Designing a nanobody against a GGDEF domain-containing protein

The target is a GGDEF domain-containing protein from Actinomycetota.

Target sequence: MAVGDTYNIDHVANEIRRLRAAGVTQVCLLVCTAGEPDSSSPPGATTHAAVLRKAAHLFLISLRATDLVVRVADDRFAVLLSNADHSAGYRVRQRLWEQAAMLNLESGPPLLELQVDVYSGPPVARRLCRHLTQSPGSHVSAAVEGPDGS

Starting nanobody binder, numbered sequentially like the target: EVQLVESGGGLVRAGGSLRLSCAASLRLLSFSLYDMGWFRQDPGKEREFVAAIDLLVGITSYPDSVKGRFTISKDNARNAVYLQMNNLKPEDTAVYYCAVGRAGQFSASNVEYWGQGTQVTVSS

The predicted pose of the binder on its target:
């Protein structure tokens, strides 16, 4: 059960500050919502846990050690990409989708589907991260351009 | 770079209890996405799996040799895991190592980070 876990969006803000202090000027934020395809009902606890574990595995095989992943809601993760511009963010989104499809083939049900919203622009501010956690129904979608060609 | 620091080992009589602790460095940026656990090793033998916990949702696993006697738990706020060892037997004597591995791949060959180890000795 995730109720006792700390959703620490401040971890994202702290990492942005650390990166800025280290001279990193470009970061990209992905907000990833993990669920099952075509689900109209909340899953049972066992299925929910399995979907989240599959998402955790996906992030670890698809992202660099310098990228930060934080659970920010029951079904939502913030992914902070260091040294990444807008195009890099879209490439990572595409990779996440491709790797999720492969994991689904390898492991079978429950299937993982990620919704990934990409935010980029210098600087990515702590205010954006707080907005995402304070407005669960808010779609802070950047005008999403297509995936880059990489 | 990740550093794991174990504590809580020592000498105890058979039937007794010990609680091991392992704290992970803050430089493991996405701590809650990993599995953590414990292995143990006698001199000259391979490391044996003892316990694991999924840091994201809290699913635990144990081999039959310790099931019912050992309990692993987590404290994500402190980047720590604990191993409560009850009803200890002389065959539980070993160096206990904290380990971190990627979710779904927790085995000795797939451990990414090992602790320095803490000695547990169970006297009859």
């Amino acid at each position: 059960m995730a109720v006792g876990d700390t959703y620490n969006i401040d971890h994202v803000a702290n990492e942005i500050r650390r990166l800025r202090a280290a001279g990193v000027t470009q970061v990209c934020l992905l907000v990833c919502t993990a669920g099952e395809p075509d689900s109209s009902s909340p899953p049972g606890a066992t299925t929910h846990a399995a979907v989240l574990r599959k998402a955790a595995h996906l992030f670890l095989i698809s992202l660099r050690a310098t990228d930060l992943v934080v659970r920010v809601a029951d079904d939502r993760f913030a992914v902070l990409l260091s040294n990444a511009d807008h195009s890099a963010g879209y490439r990572v989104r595409q990779r996440l989708w491709e790797q999720a499809a492969m994991l689904n083939l390898e492991s079978g049900p429950p299937l993982l589907e990620l919704q990934v919203d990409v935010y980029s622009g210098p600087p990515v501010a702590r205010r954006l991260c707080r907005h995402l956690t304070q407005s669960p129904g808010s779609h802070v979608s950047a005008a999403v351009e297509g995936p880059d060609g990489s | 770079e990740v550093q794991l620091v174990e504590s809580g080992g020592g000498l105890v009589r058979a039937g007794g209890s010990l609680r091991l602790s392992c704290a992970a460095s803050l430089r493991l940026l996405s701590f809650s996405l990993y599995d953590m656990g414990w292995f143990r090793q006698d001199p000259g033998k391979e490391r044996e799996f003892v316990a694991a916990i999924d840091l994201l949702v809290g699913i635990t696993s144990y081999p039959d040799s310790v099931k019912g006697r050992f309990t692993i738990s987590k404290d994500n706020a402190r980047n720590a895991v604990y191993l409560q060892m009850n009803n200890l037997k002389p065959e539980d004597t070993a160096v206990y190592y904290c380990a971190v591995g990627r979710a779904g791949q927790f085995s000795a060959s797939n451990v990414e980070y090992w602790g320095q180890g803490t000695q547990v000795t169970v006297s009859s």

Nothing here was measured: every structure and every effect on binding is a model's prediction.

Step 1. What does Leu29His/Arg102Leu, in the binder's CDR1 and CDR3, do to the starting design? Result: Predicted binding is about the same, so the start remains the parent, the design to be mutated next. Leu29 rests against target Glu15, Thr66 and Leu68, which the more polar histidine only grazes. Leu102 settles against target His57 and Leu60, while binder Val57 loses target Leu52. Gains and losses may cancel.

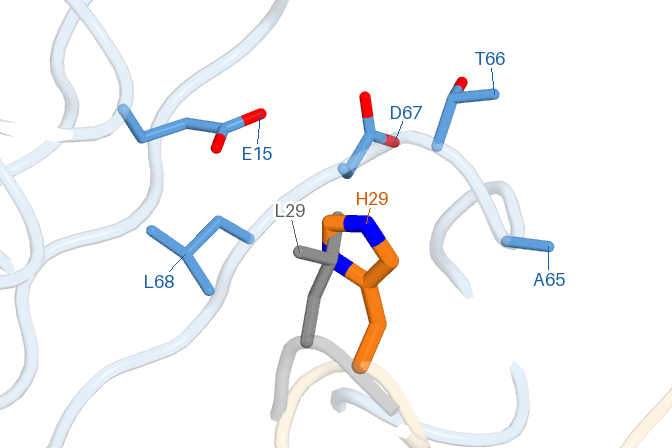
Leu29His beside target Glu15, Thr66 and Leu68, with the old side chain gray, the new one orange and target residues blue. In every panel, a dashed line is a polar contact in that particular model; the text goes by what most predictions agree on, which may be fewer bonds.

Step 2. How does Ser30Asn/Ala103Val, also in CDR1 and CDR3, fare? Result: It outperforms the parent in silico and replaces it. Asn30 keeps serine's hydrogen bond to the target's Val69 backbone, and also bonds to the Asp67 backbone and touches Leu68, plausibly because its amide reaches farther. Val103 trades alanine's backbone hydrogen bond to target His57 for packing on helical Arg53 and Ala56. Either mutation could be responsible.

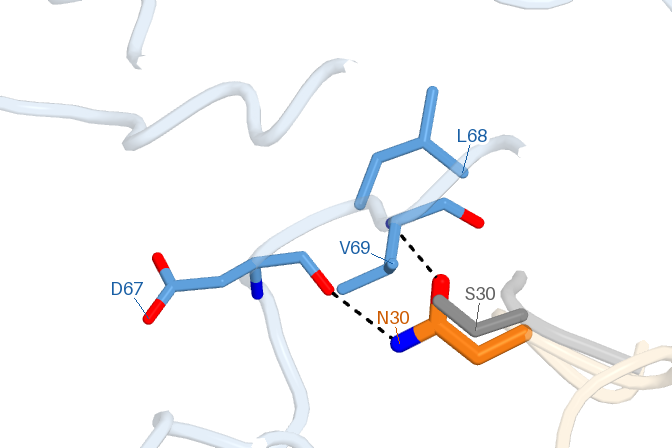
Ser30Asn beside target Asp67, Leu68 and Val69.

Step 3. What follows from Arg27Asn/Val57Thr, in CDR1 and CDR2? Result: Predicted binding is weaker, and the parent stays. Arg27 forms a salt bridge with target Glu15, despite the like-charged Arg18 nearby, whereas Asn27 makes no lasting contact. Threonine swaps one of Val57's methyl groups for a hydroxyl and only brushes target Leu52 and Arg53, where valine packed. Both losses may contribute.

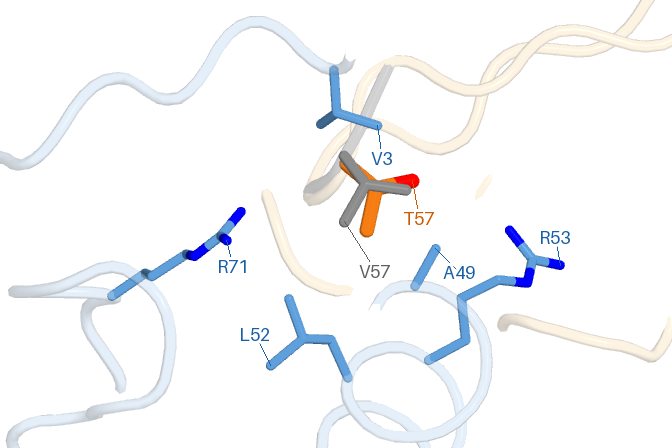
Val57Thr beside target Ala49, Leu52 and Arg53.

Step 4. Does Tyr34Trp/Leu56Ile, in CDR1 and CDR2, alter the prediction? Result: Expected affinity hardly moves, and neither mutation is kept. Trp34 lies on target Leu60 as tyrosine did. Ile56 retains leucine's contacts with target Arg71 and Phe77 but exchanges Leu52 for Arg53 and Ala56, while binder Leu29 loses target Leu68. In this pose, these similar side chains seem to do similar work.

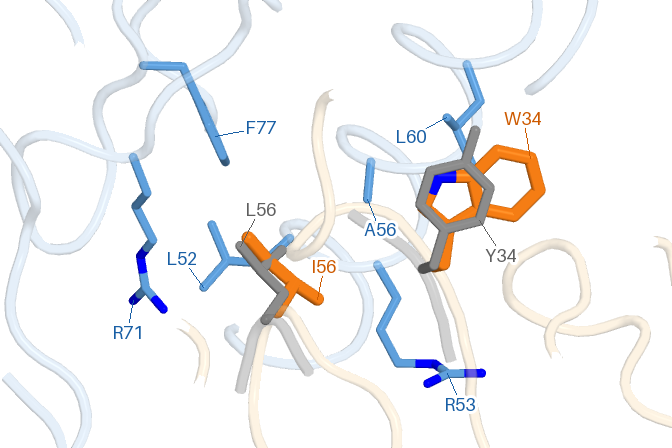
Leu56Ile and Tyr34Trp with target Leu52, Arg53, Ala56, Leu60, Arg71 and Phe77.

Step 5. What happens with Arg27Phe/Leu29Asp in CDR1? Result: The pair is expected to reduce affinity and is dropped. Phe27 loses the salt bridge to target Glu15 and finds no other partner. Asp29 keeps target Leu68 but loses Thr66, and brings negative charge near Glu15 and Asp67. Both replacements of binder Arg27 accompany setbacks, which suggests its charge helps here, though neither is tested alone.

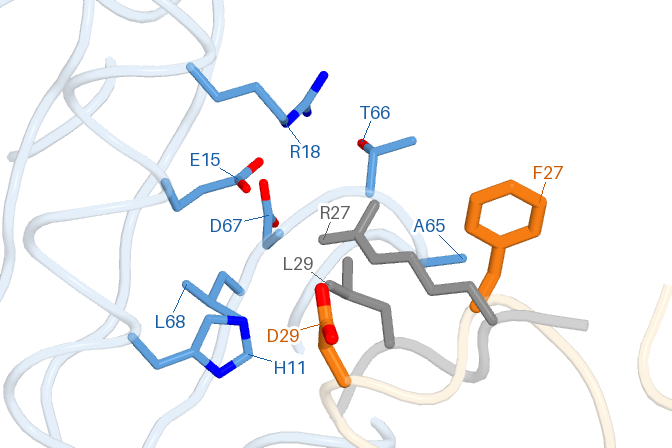
Leu29Asp and Arg27Phe with target Glu15, Arg18, Thr66, Asp67 and Leu68.

Step 6. How does Leu29Met/Asp54Asn, in CDR1 and CDR2, compare? Result: Predicted binding is far weaker, so the parent stands. In the parent, Leu29 touches target Thr66 and Leu68, and Asp54 both packs against target Arg53 and forms a salt bridge with it. Asparagine removes that charge, but the variant has no reliable modelled placement, so contacts cannot establish the cause.

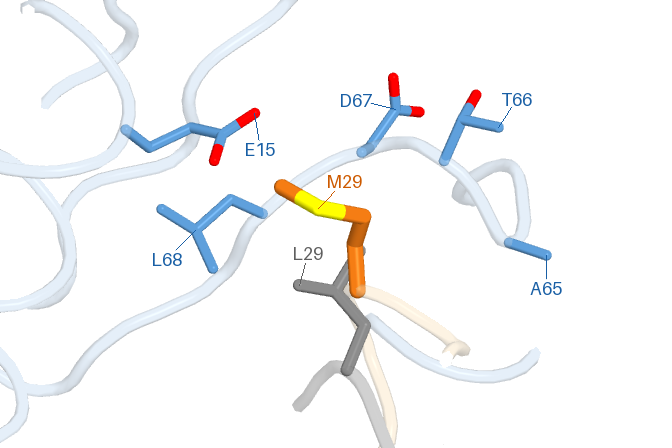
Leu29Met beside target Glu15, Thr66 and Leu68.

Step 7. What is the effect of Asp35Asn/Leu56Phe, in CDR1 and CDR2? Result: The variant underperforms by a wide margin in silico and is discarded. Asparagine cannot maintain Asp35's salt bridge to target Arg53. Phenylalanine may be too bulky for Leu56's place among target Leu52, Arg71 and Phe77. Both explanations are inferences, since the model cannot place this binder with confidence.

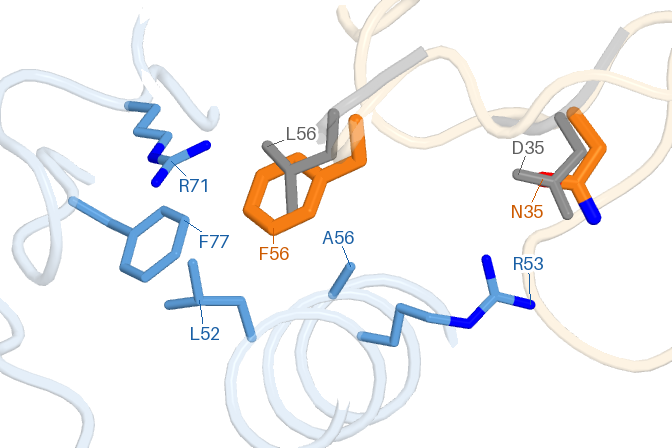
Leu56Phe and Asp35Asn with target Leu52, Arg53, Arg71 and Phe77.

Step 8. Where does Asn30Arg/Val103Gly, in CDR1 and CDR3, lead? Result: Predicted binding weakens, and the parent is retained. The long Arg30 bonds to the backbone of target Leu60 and Leu63, giving up asparagine's bonds to Asp67 and Val69. Gly103 has no side chain to replace valine against target Arg53 and Ala56. The new bonds apparently do not make up for these losses.

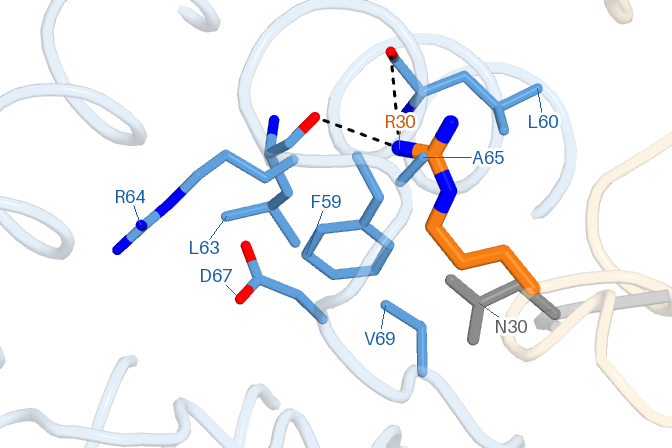
Asn30Arg with target Leu60, Leu63, Asp67 and Val69.

Step 9. What about Leu29Ile/Val57Leu, in CDR1 and CDR2? Result: The variant roughly matches the parent in silico and is not adopted. Ile29 keeps target Leu68 but loses Thr66. Leu57 preserves valine's packing on target Leu52 and Arg53 and extends to Ala49. Alongside step 3, this suggests that binder position 57 suits a nonpolar side chain, with some latitude in size.

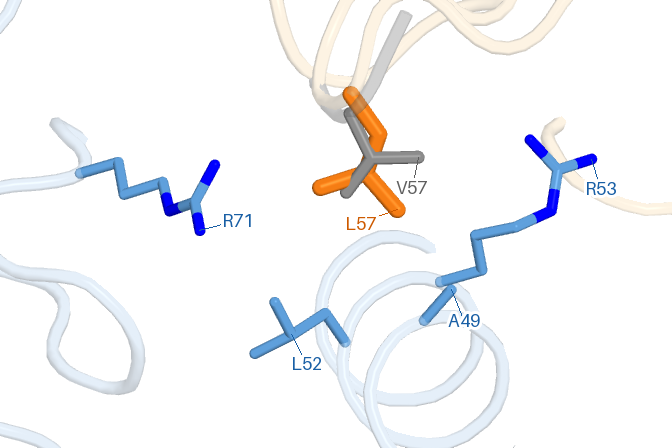
Val57Leu beside target Ala49, Leu52 and Arg53.

Step 10. What does Ser32Asn/Asp54Met, in CDR1 and CDR2, bring? Result: It is expected to enhance affinity and becomes the parent. Where serine had no steady partner, Asn32 hydrogen-bonds to the target's Val69 backbone. Met54 still packs on target Arg53 without aspartate's salt bridge, so that bridge appears dispensable in this combination. The binder also shifts: its Asn30 lets go of target Asp67, Leu68 and Val69, while its Leu56 gains target Ala56, Phe59 and Val69. The benefit may lie in this rearrangement as a whole.

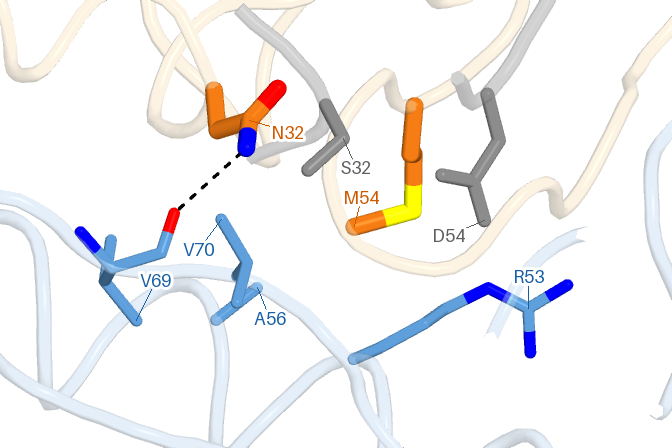
Asp54Met and Ser32Asn with target Arg53, Ala56, Val69 and Val70.

Step 11. How does Leu33Gln/Gly58Arg, in CDR1 and CDR2, perform? Result: Predicted binding is much weaker, and both mutations are set aside. Leu33 sits against target Phe59, Leu60 and Val69. Polar Gln33 keeps only Val69 and bonds to the Asp67 backbone, probably a poor trade for that hydrophobic packing. Arg58 merely skims the target's N-terminal stretch, where glycine had no steady contact. The pose moves, and binder Asn76 and Ala77 lose target Tyr7.

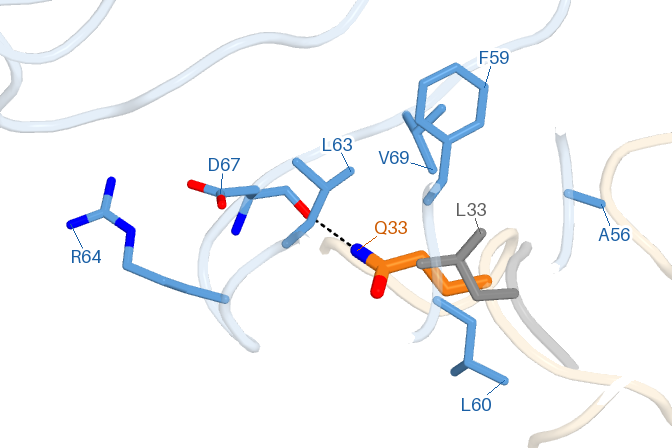
Leu33Gln with target Phe59, Leu60, Asp67 and Val69.

Step 12. What comes of Asn30Asp/Asn32Trp in CDR1? Result: A large drop in affinity is predicted, leaving the parent in place. Asn30 touches target Ala65, and Asn32 bonds to the Val69 backbone. Aspartate adds charge near target Asp67, and tryptophan may not fit where the small amide meets the strand. No dependable pose emerges to confirm either idea.

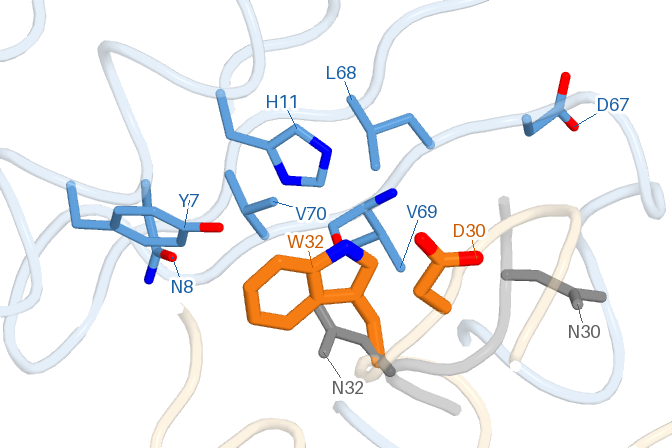
Asn32Trp and Asn30Asp, with the variant laid onto the earlier design's pose, near target Tyr7, Asp67, Leu68 and Val69.

Step 13. How does the binder respond to Ile53Arg/Leu56Glu in CDR2? Result: It heavily underperforms in silico, and the pair is rejected. Binder Leu56 nestles among target Ala56, Phe59, Val69, Val70 and Phe77, where burying a charged glutamate is likely to be costly. Binder Ile53 has no steady target contact, though arginine there could disturb its own loop. The variant's placement is too uncertain to tell.

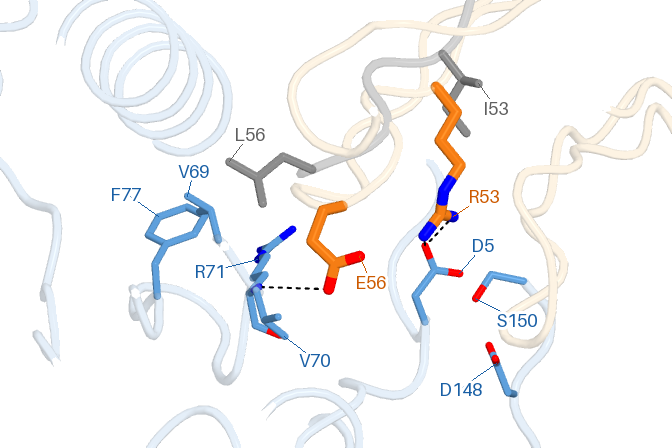
Leu56Glu and Ile53Arg with target Val69, Val70, Arg71 and Phe77.

Step 14. What changes with Leu29Ser/Gly58Asp, in CDR1 and CDR2? Result: Predicted binding is stronger, and this variant is the new parent. Ser29 keeps leucine's contact with target Thr66 but loses Glu15. Asp58 forms a salt bridge with target Arg71, where glycine offered nothing. That charge pairing is a plausible source of the gain, although the two mutations are not separated.

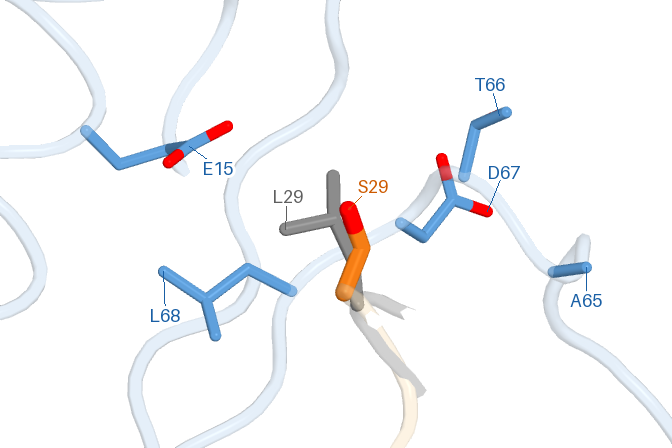
Leu29Ser beside target Glu15, Ala65 and Thr66.

Step 15. What does Leu56Ile/Ile59Ala do in CDR2? Result: It is expected to reduce affinity sharply and is not carried forward. Ile56 gains contacts with target Arg53 and Arg71 but loses leucine's Phe59, Val69 and Val70. The short Ala59 loses isoleucine's packing on target Ala49 and Arg53. The pose shifts, and binder Asn30 takes over the Val69 backbone bond from Asn32. Since Leu56Ile was tolerated in step 4, the cost may come from Ile59Ala or from the newer pose needing leucine's shape.

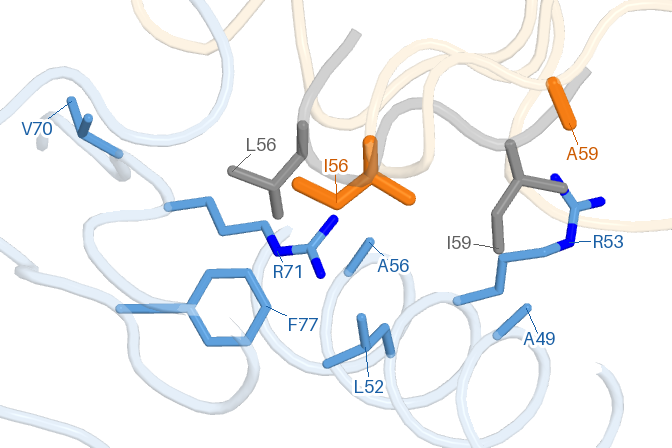
Leu56Ile and Ile59Ala with target Ala49, Arg53, Ala56, Val70, Arg71 and Phe77.

Step 16. How does Ser29Tyr/Leu33Phe in CDR1 turn out? Result: It underperforms the parent in silico and is not kept. Tyr29 loses serine's contact with target Thr66. Phe33 keeps leucine's partners and adds target Leu63, while binder Asn30, Val57 and Ile59 also form new contacts. The contacts do not readily explain the decline, though the larger rings may fit less comfortably.

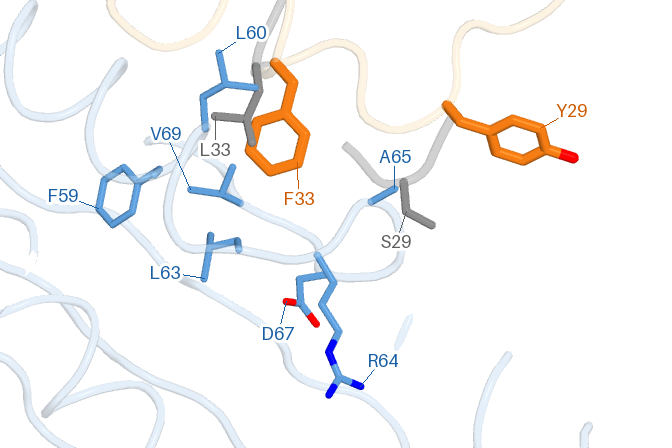
Leu33Phe and Ser29Tyr with target Phe59, Leu60, Leu63, Ala65 and Val69.

The best design comes from step 14 and carries Leu29Ser/Ser30Asn/Ser32Asn/Asp54Met/Gly58Asp/Ala103Val. Its predicted binding is far stronger than the starting design's, and its interface is modelled with confidence.

Final sequence: EVQLVESGGGLVRAGGSLRLSCAASLRLSNFNLYDMGWFRQDPGKEREFVAAIMLLVDITSYPDSVKGRFTISKDNARNAVYLQMNNLKPEDTAVYYCAVGRVGQFSASNVEYWGQGTQVTVSS

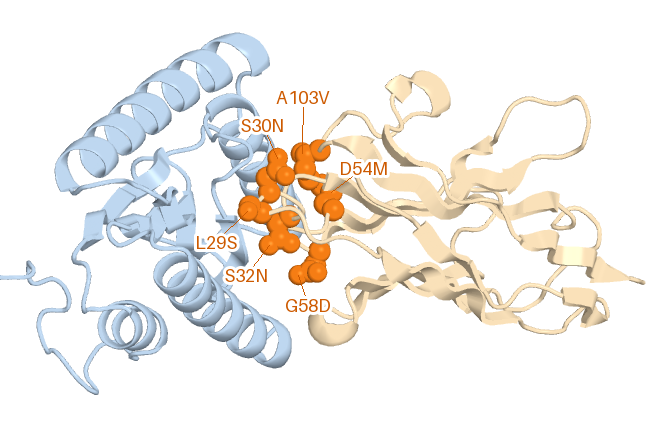
The whole final complex, with the target pale blue, the binder pale orange and side chains that differ from the start as orange spheres.

For this target, the predictions favor aliphatic side chains on the hydrophobic surface shared by helix and strands. Binder Leu33 and Leu56 cover target Phe59 and Val69, with Leu56 also reaching Ala56, Val70 and Phe77. Binder Met54, Val57, Ile59 and Val103 line the helix from target Ala49 to Leu60, joined by Arg102 at Leu60. Around this core, they favor compact polar residues: binder Asn32 for the target's Val69 backbone, Asp58 for Arg71, Asn76 for Tyr7, and Ser29 and Asn30 for the loop at Ala65 and Thr66.

The predictions argue against polar or charged residues at binder positions 33, 56 and 57, aromatic rings at 32, 33 and 56, trimming Ile59 or Val103, and removing the charge of Arg27 or Asp35. Because every mutation was tested with a partner, each of these preferences remains an inference.